Researcher: The target is a DUF4258 domain-containing protein from Alphaproteobacteria: MEGLFVSAHANARMNQRGIRGEVVEVLFAYGRRERSSGADVYFMDRAARQRVRGAIGAKAYARLEKGLDAYLVVSNDGTLITTAKRLRRFRR

The starting nanobody, numbered sequentially along its chain, is: QVQLVESGGGLVQAGGSLRLSCAASGITVSSYDMAWYRQDPGKQRALVARILPRGTLIYDDSVKGRFTISRDNAKNTVHLQMNSLKPEDTAVYYCNAYDDDTGENYWGQGTQVTVSS

Predicted complex (target, then binder):
């Protein structure tokens, strides 16, 4: 399974928190992954932002950039556990 | 202009299967959030399943494991495979395309699914 699984409830919570589906997908595809025993955390550091910009181009990146201050928590089976906007960056 | 045309609805006995199809024109299904919604009389439309451009899948809990959303980029279509159907699945099903950049929604005219006990 190459895709991320999201419940309808989690999708509604994303929308309520102002986290676009494109941001979630870009974080999953290009974000820095920090693996743990029960889940992975995906977030944007500088290198990940450069990967996104290189992959989608400067114009698309500029449109998306302000939303990329979010993170994902994904279970080992590929299910989104939570996503939220960051109060502080995990890493610079 | 965007057109979404659903097909594949009908009458089926409980435990049976149906496959809904949504033929799209005016958009590329791989570039939009594509979804199936259902509507019960007197209620608002409710999300059943969604597929995002990079393959993220969203299912309502009541259908997870029974329904599968998929798309065929070559034919520019989206499908909902509905297995192990229950009378509670009876509703009008709508294809939806959502432009995540602009917030615009496009809707089909709907297809009736009726599951007899």
């Amino acid at each position: 399974m190459e895709g991320l699984f999201v419940s309808a409830h989690a999708n509604a919570r994303m929308n309520q928190r102002g986290i676009r589906g494109e941001v979630v997908e870009v974080l999953f595809a290009y974000g820095r992954r920090e693996r743990s025993s029960g889940a992975d955390v995906y977030f944007m550091d500088r290198a990940a932002r450069q990967r996104v910009r290189g992959a989608i181009g400067a114009k698309a990146y500029a449109r998306l950039e302000k939303g990329l201050d979010a993170y994902l928590v994904v279970s080992n089976d590929g299910t989104l556990i939570t996503t939220a906007k960051r109060l502080r960056r995990f890493r610079r | 202009q965007v057109q979404l045309v659903e097909s594949g609805g009908g009458l089926v006995q409980a435990g049976g299967s149906l496959r809904l199809s949504c033929a799209a024109s005016g958009i590329t299904v791989s570039s939009y959030d594509m979804a199936w919604y259902r509507q019960d009389p007197g209620k608002q439309r409710a999300l059943v399943a969604r597929i995002l451009p990079r393959g993220t899948l969203i299912y309502d809990d009541s259908v997870k494991g029974r329904f599968t959303i998929s798309r065929d980029n070559a034919k520019n279509t989206v499908h909902l495979q509905m297995n192990s159907l229950k009378p509670e699945d009876t509703a009008v099903y709508y294809c939806n395309a959502y432009d995540d950049d602009t917030g615009e929604n496009y809707w089909g005219q709907g297809t009736q699914v009726t599951v007899s006990s």

Modeller: Every structure and binding effect here, however plausible, is a prediction rather than a measurement.

Researcher: How does Tyr59Leu, in the binder's CDR2, change affinity?

Modeller: It probably raises it, and this becomes the working design. Leucine keeps tyrosine's backbone hydrogen bonds to the target's Val6 and Ala8 and adds packing against Phe5. That hydrophobic contact may outweigh two losses: binder Arg50's hydrogen bond to target Asn11, and binder Thr56's contact with Val6.

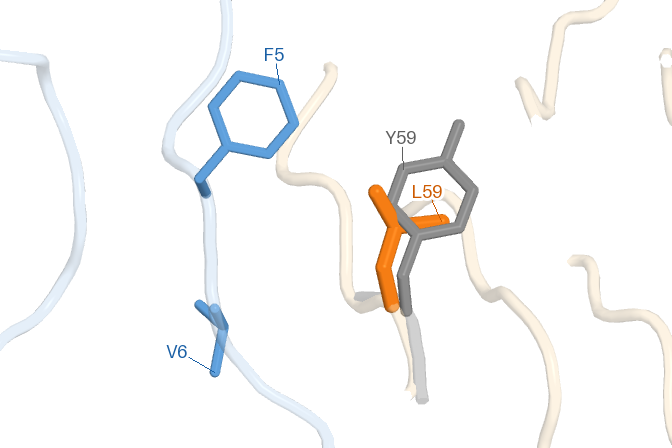
Tyr59Leu beside target Phe5 and Val6, with the old side chain gray, the new one orange and target residues blue. Here and below, any dashes link polar atoms that lie close in one sampled model; the text goes by what most predictions agree on, which may be fewer bonds.

Researcher: Is binding stronger or weaker with Arg54Leu, also in CDR2?

Modeller: Much weaker, by prediction. Arginine lies against the target's helical Glu25 and Tyr30, hydrogen bonding to both, to Glu25 through its backbone. Leucine yields no reliable pose, perhaps because this acidic surroundings suit a long, positive side chain.

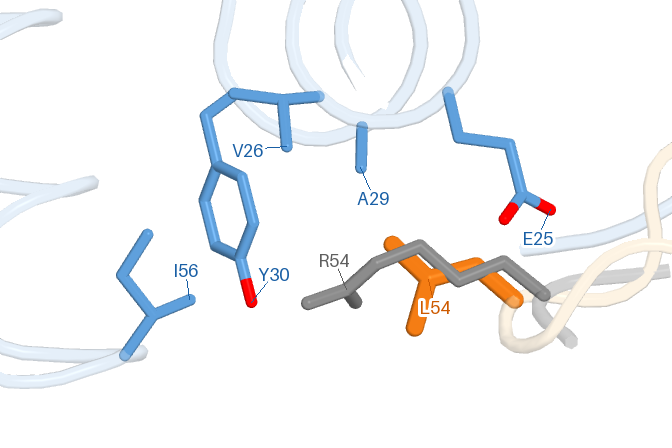
Arg54Leu with target Glu25, Val26 and Tyr30.

Researcher: Which way does Ile58Ala, in CDR2, shift affinity?

Modeller: Likely far downward. Isoleucine rests against the target's Val6 and Asn11. Alanine is probably too small to fill that space, and the binder cannot be placed with confidence.

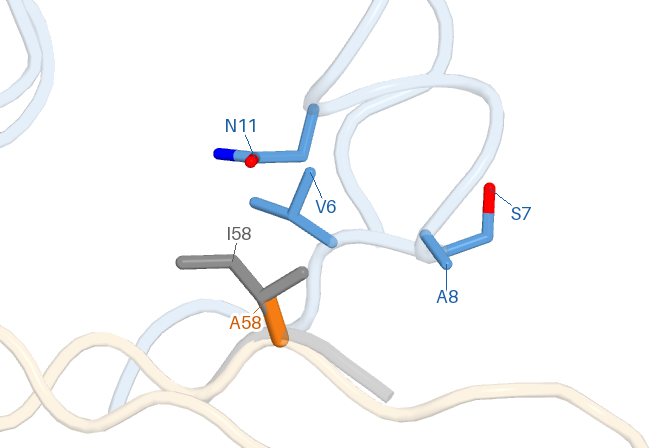
Ile58Ala with target Val6, Ala8 and Asn11.

Researcher: Is Ile58Trp a worse binder than the working design?

Modeller: Yes, it is predicted to be far worse. No dependable complex emerges, and the large indole ring may not fit where isoleucine meets target Val6 and Asn11.

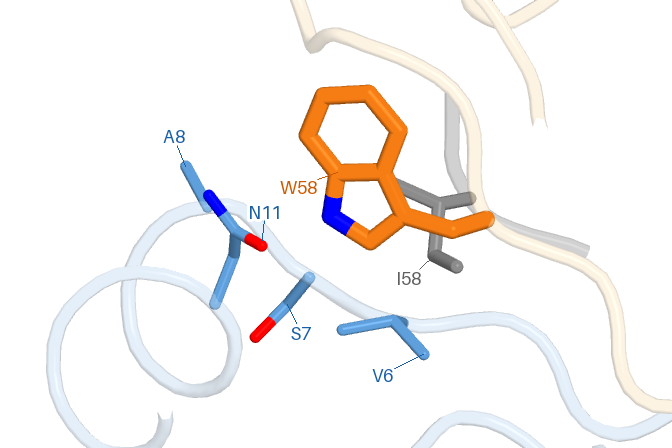
Ile58Trp with target Val6, Ala8 and Asn11.

Researcher: What does Asp100Glu, in CDR3, do to affinity?

Modeller: It probably raises it, so the replacement is carried forward. Aspartate forms a salt bridge with the target's loop residue Arg20 and a hydrogen bond to the Glu22 backbone. Glutamate keeps both, packs against Arg20 and also bonds to the Gly21 backbone, while binder Asp101 settles against target Arg63. The extra methylene seems to give the same charge a better reach.

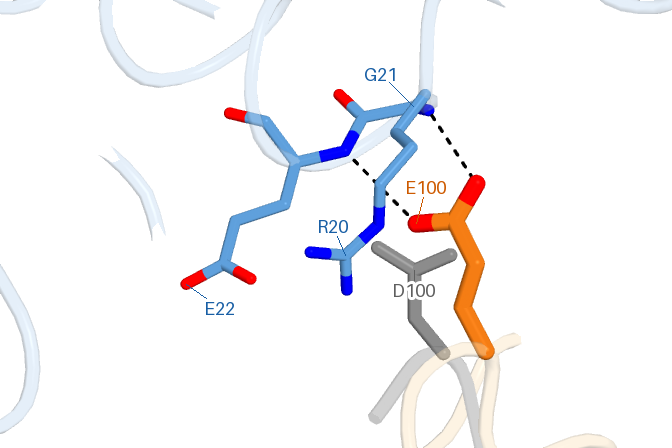
Asp100Glu with target Arg20, Gly21 and Glu22.

Researcher: Stronger or weaker with Leu57Asp, in CDR2?

Modeller: Predicted binding is much weaker, with no trustworthy pose. Leucine's backbone pairs with the target's Leu4 and Val6, as in a beta sheet. Aspartate is a poor strand former and would put a charge near hydrophobic Phe5, either of which could matter.

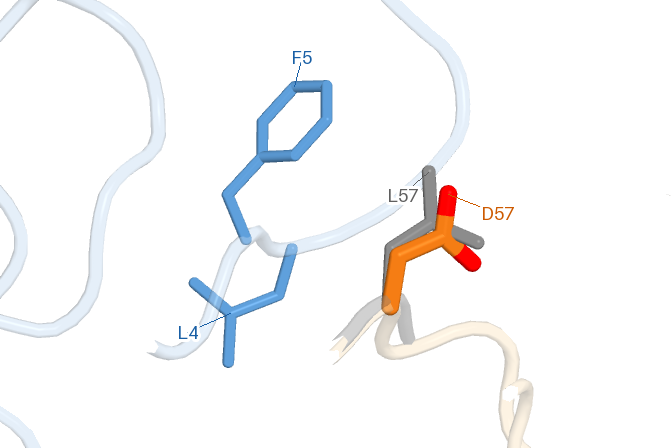
Leu57Asp, laid onto the earlier design's pose, with target Leu4 and Phe5.

Researcher: In which direction does Thr56Val, in CDR2, move affinity?

Modeller: Neither; it likely stays about level, and the working design keeps threonine. Valine has a similar shape and preserves the packing on target Leu4 and Glu25, along with the backbone bond to Glu25. The hydroxyl's bond to Glu25 disappears, but binder Arg54 gains a salt bridge to target Glu22, which may compensate.

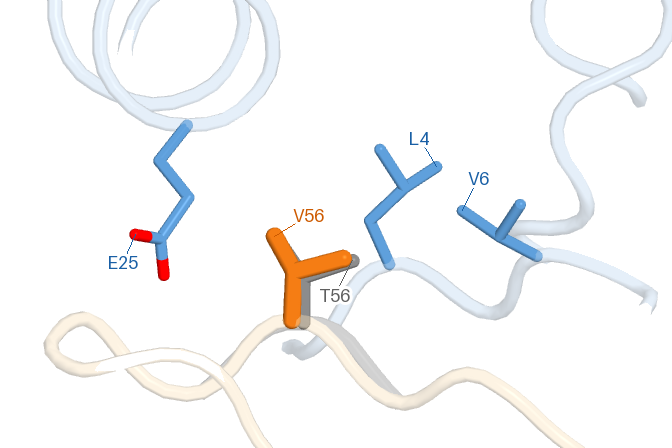
Thr56Val with target Leu4, Val6 and Glu25.

Researcher: Does Pro53Tyr, in CDR2, make a worse binder?

Modeller: Yes, far worse in the prediction, and its position on the target becomes uncertain. Proline only grazes target Glu25, so its value may lie in shaping the binder's loop.

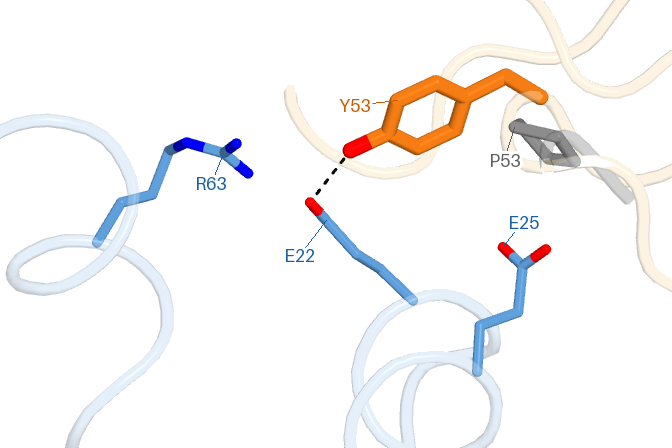
Pro53Tyr with target Glu22, Glu25 and Arg63.

Researcher: How does Ile58Gly affect affinity?

Modeller: It probably lowers it sharply, leaving no convincing pose. Glycine has no side chain to set against target Val6 and Asn11, and it may also loosen the binder's strand.

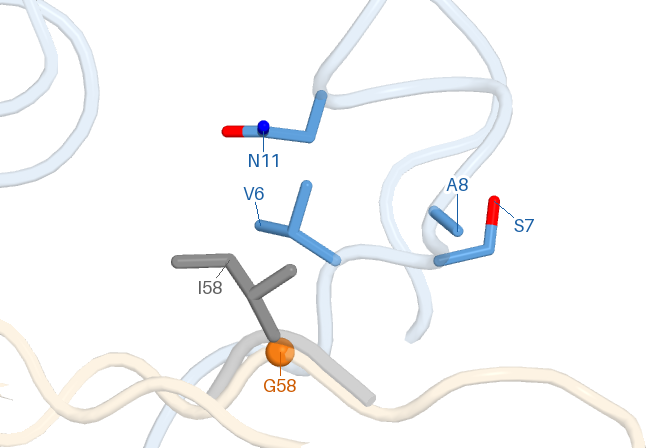
Ile58Gly with target Val6, Ala8 and Asn11.

Researcher: Would you call binding stronger or weaker with Leu52Tyr, in CDR2?

Modeller: Much weaker, as modelled. Like leucine, tyrosine sits against the target's helical Gly21 and Glu25. However, binder Leu59 loses its backbone bond to target Ala8, and a new salt bridge from binder Lys64 to target Asp77 does not rescue the design. The ring may push the binder out of position.

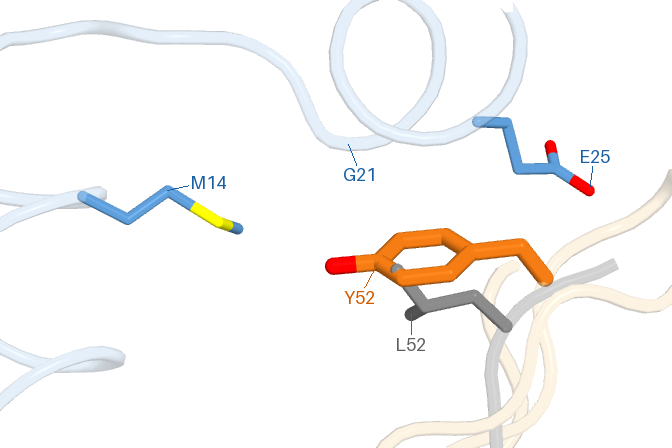
Leu52Tyr with target Met14, Gly21 and Glu25.

Researcher: Does Leu57Val send affinity up or down?

Modeller: Likely a long way down. Valine retains leucine's backbone pairing with target Leu4 and Val6 and even touches Phe5, so the contacts do not explain the drop. A hydrophobic strand former is apparently not enough here.

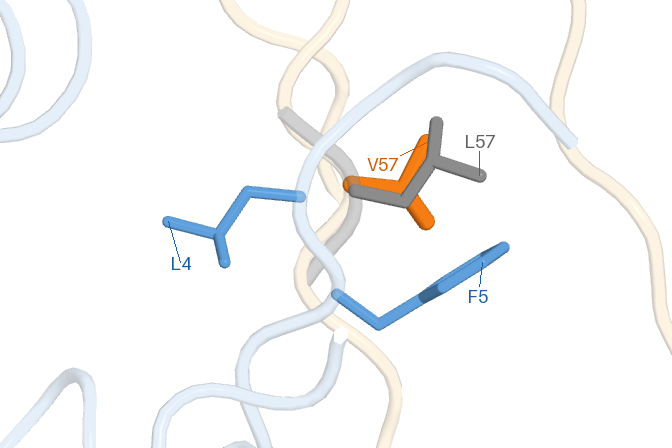
Leu57Val with target Leu4 and Phe5.

Researcher: Does Leu52Lys bind worse than the working design?

Modeller: Yes, it is expected to bind far worse, and no reliable arrangement is found. Lysine might seem to suit the nearby glutamates, but leucine's snug fit against target Gly21 and Glu25 probably matters more than charge.

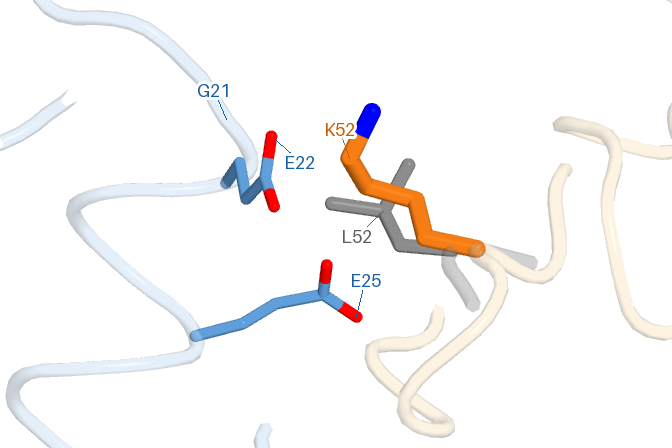
Leu52Lys with target Gly21, Glu22 and Glu25.

Researcher: What happens to affinity with Pro53Lys?

Modeller: It probably falls. Where proline merely brushes target Glu25, lysine forms a salt bridge with Glu22, as does binder Arg54. Such pairs may be worth less than proline's restraint on the loop, which would also fit the tyrosine result.

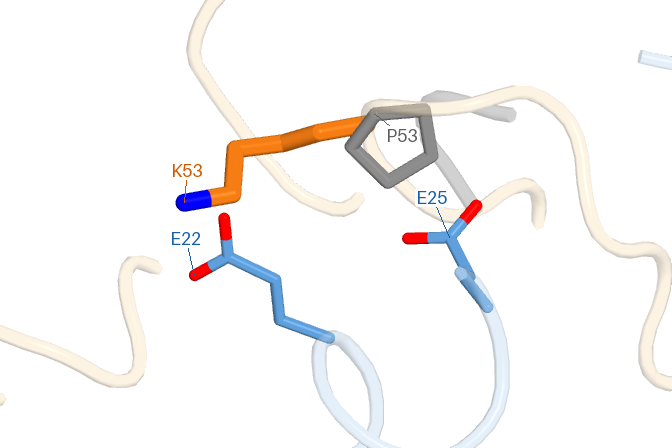
Pro53Lys with target Glu22 and Glu25.

Researcher: Is Leu52Ile stronger or weaker?

Modeller: Predicted to be much weaker, without a settled pose. Isoleucine matches leucine's size but branches closer to the backbone, which suggests that packing on target Gly21 and Glu25 depends on exact shape.

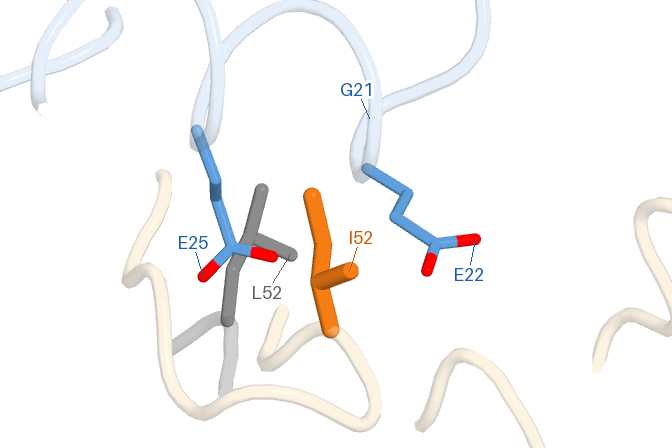
Leu52Ile with target Gly21, Glu22 and Glu25.

Researcher: Which way does affinity go with Ile58Val?

Modeller: Likely upward, and valine joins Leu59 and Glu100 in the working design. It keeps isoleucine's contacts with target Val6 and Asn11, while binder Asp101 stops packing against target Arg63. No new contact explains the gain, though a slightly smaller branched side chain may sit more comfortably.

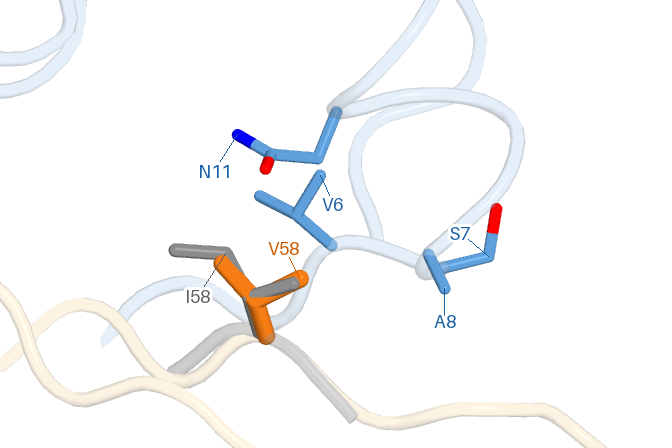
Ile58Val with target Val6, Ala8 and Asn11.

Researcher: Is the binder worse after Arg50Thr, in CDR2?

Modeller: Yes, far worse by prediction. In the working design, arginine again hydrogen bonds to the target's helical Asn11. Threonine makes no consistent target contact and is probably too short. Binder Glu100 also ends up clear of the like charge on target Glu22, but that does not make up for the replacement.

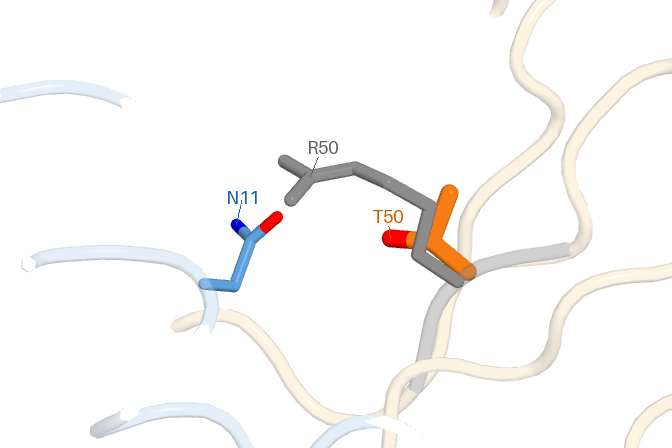
Arg50Thr with target Asn11.

Researcher: How does Arg50His change affinity?

Modeller: It probably lowers it greatly, and no pose is dependable. Histidine can donate a hydrogen bond, but it may lack arginine's reach toward target Asn11.

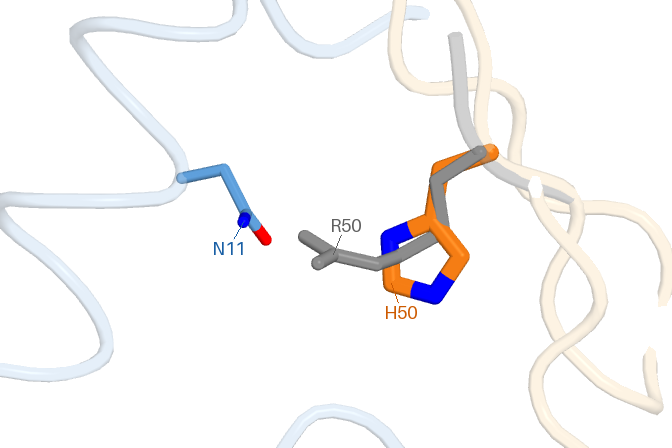
Arg50His with target Asn11.

Researcher: Stronger or weaker with Val58Phe?

Modeller: Much weaker, according to the prediction. Phenylalanine keeps valine's contact with target Val6 but trades Asn11 for Met14. Binder Lys64 now meets target Phe5, while binder Leu57 leaves it and Leu59 loses its backbone bond to Ala8. The ring seems to pry the paired strands apart.

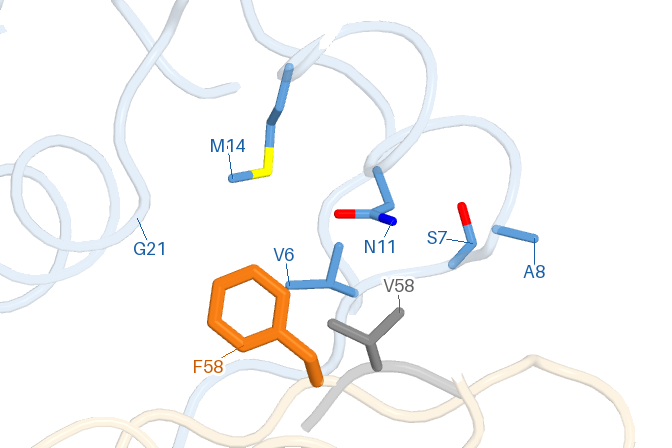
Val58Phe with target Val6, Asn11 and Met14.

Researcher: In which direction does Arg54Tyr shift affinity?

Modeller: Likely steeply downward. Tyrosine preserves arginine's packing and backbone bond with target Glu25, and binder Glu100 is no longer close to target Glu22, so the contacts offer little explanation. Like leucine, though, tyrosine removes a positive charge beside an acidic helix.

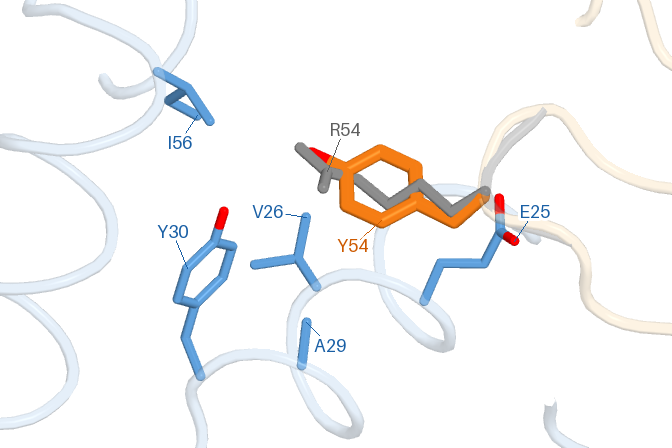
Arg54Tyr with target Glu25, Val26 and Tyr30.

Researcher: Which design is best overall?

Modeller: Tyr59Leu/Asp100Glu/Ile58Val, which has a confidently modelled interface and is predicted to bind far better than the starting nanobody: QVQLVESGGGLVQAGGSLRLSCAASGITVSSYDMAWYRQDPGKQRALVARILPRGTLVLDDSVKGRFTISRDNAKNTVHLQMNSLKPEDTAVYYCNAYDEDTGENYWGQGTQVTVSS

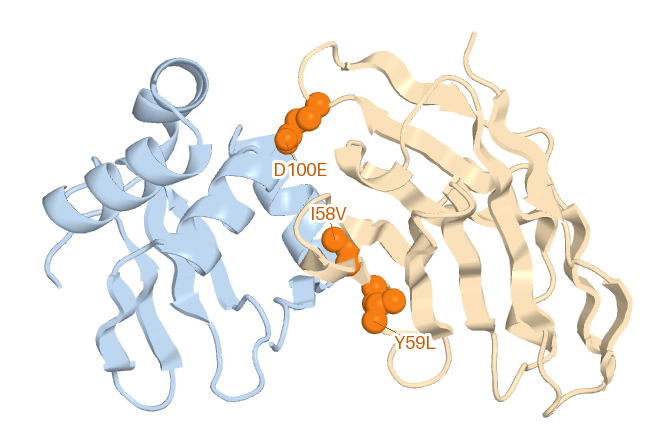
The whole final complex, with the target pale blue, the binder pale orange and side chains that differ from the start shown as orange spheres.

Researcher: What does this target want from a binder?

Modeller: The predictions favor a CDR2 strand whose backbone pairs with target Leu4, Val6 and Ala8, with leucine at binder positions 57 and 59. Between them, position 58 suits a compact branched side chain against target Val6 and Asn11, valine ahead of isoleucine.

Against the target's Gly21 and Glu25, they favor binder Leu52, with Pro53 beside it and the backbones of Arg54, Gly55 and Thr56 bonding to Glu25. Position 56 also accepts valine, while position 50 prefers arginine's long reach to target Asn11. In CDR3, the acidic Glu100 and Asp101 pair with target Arg20, and Asp101 also with Arg63.

They disfavor aromatic rings at binder positions 52, 53, 54 and 58, tiny residues at 58, aspartate at 57, shorter side chains at 50, and lysine at 52 or 53. Even Leu52Ile and Leu57Val are predicted to be costly, so shape appears to matter as much as hydrophobicity.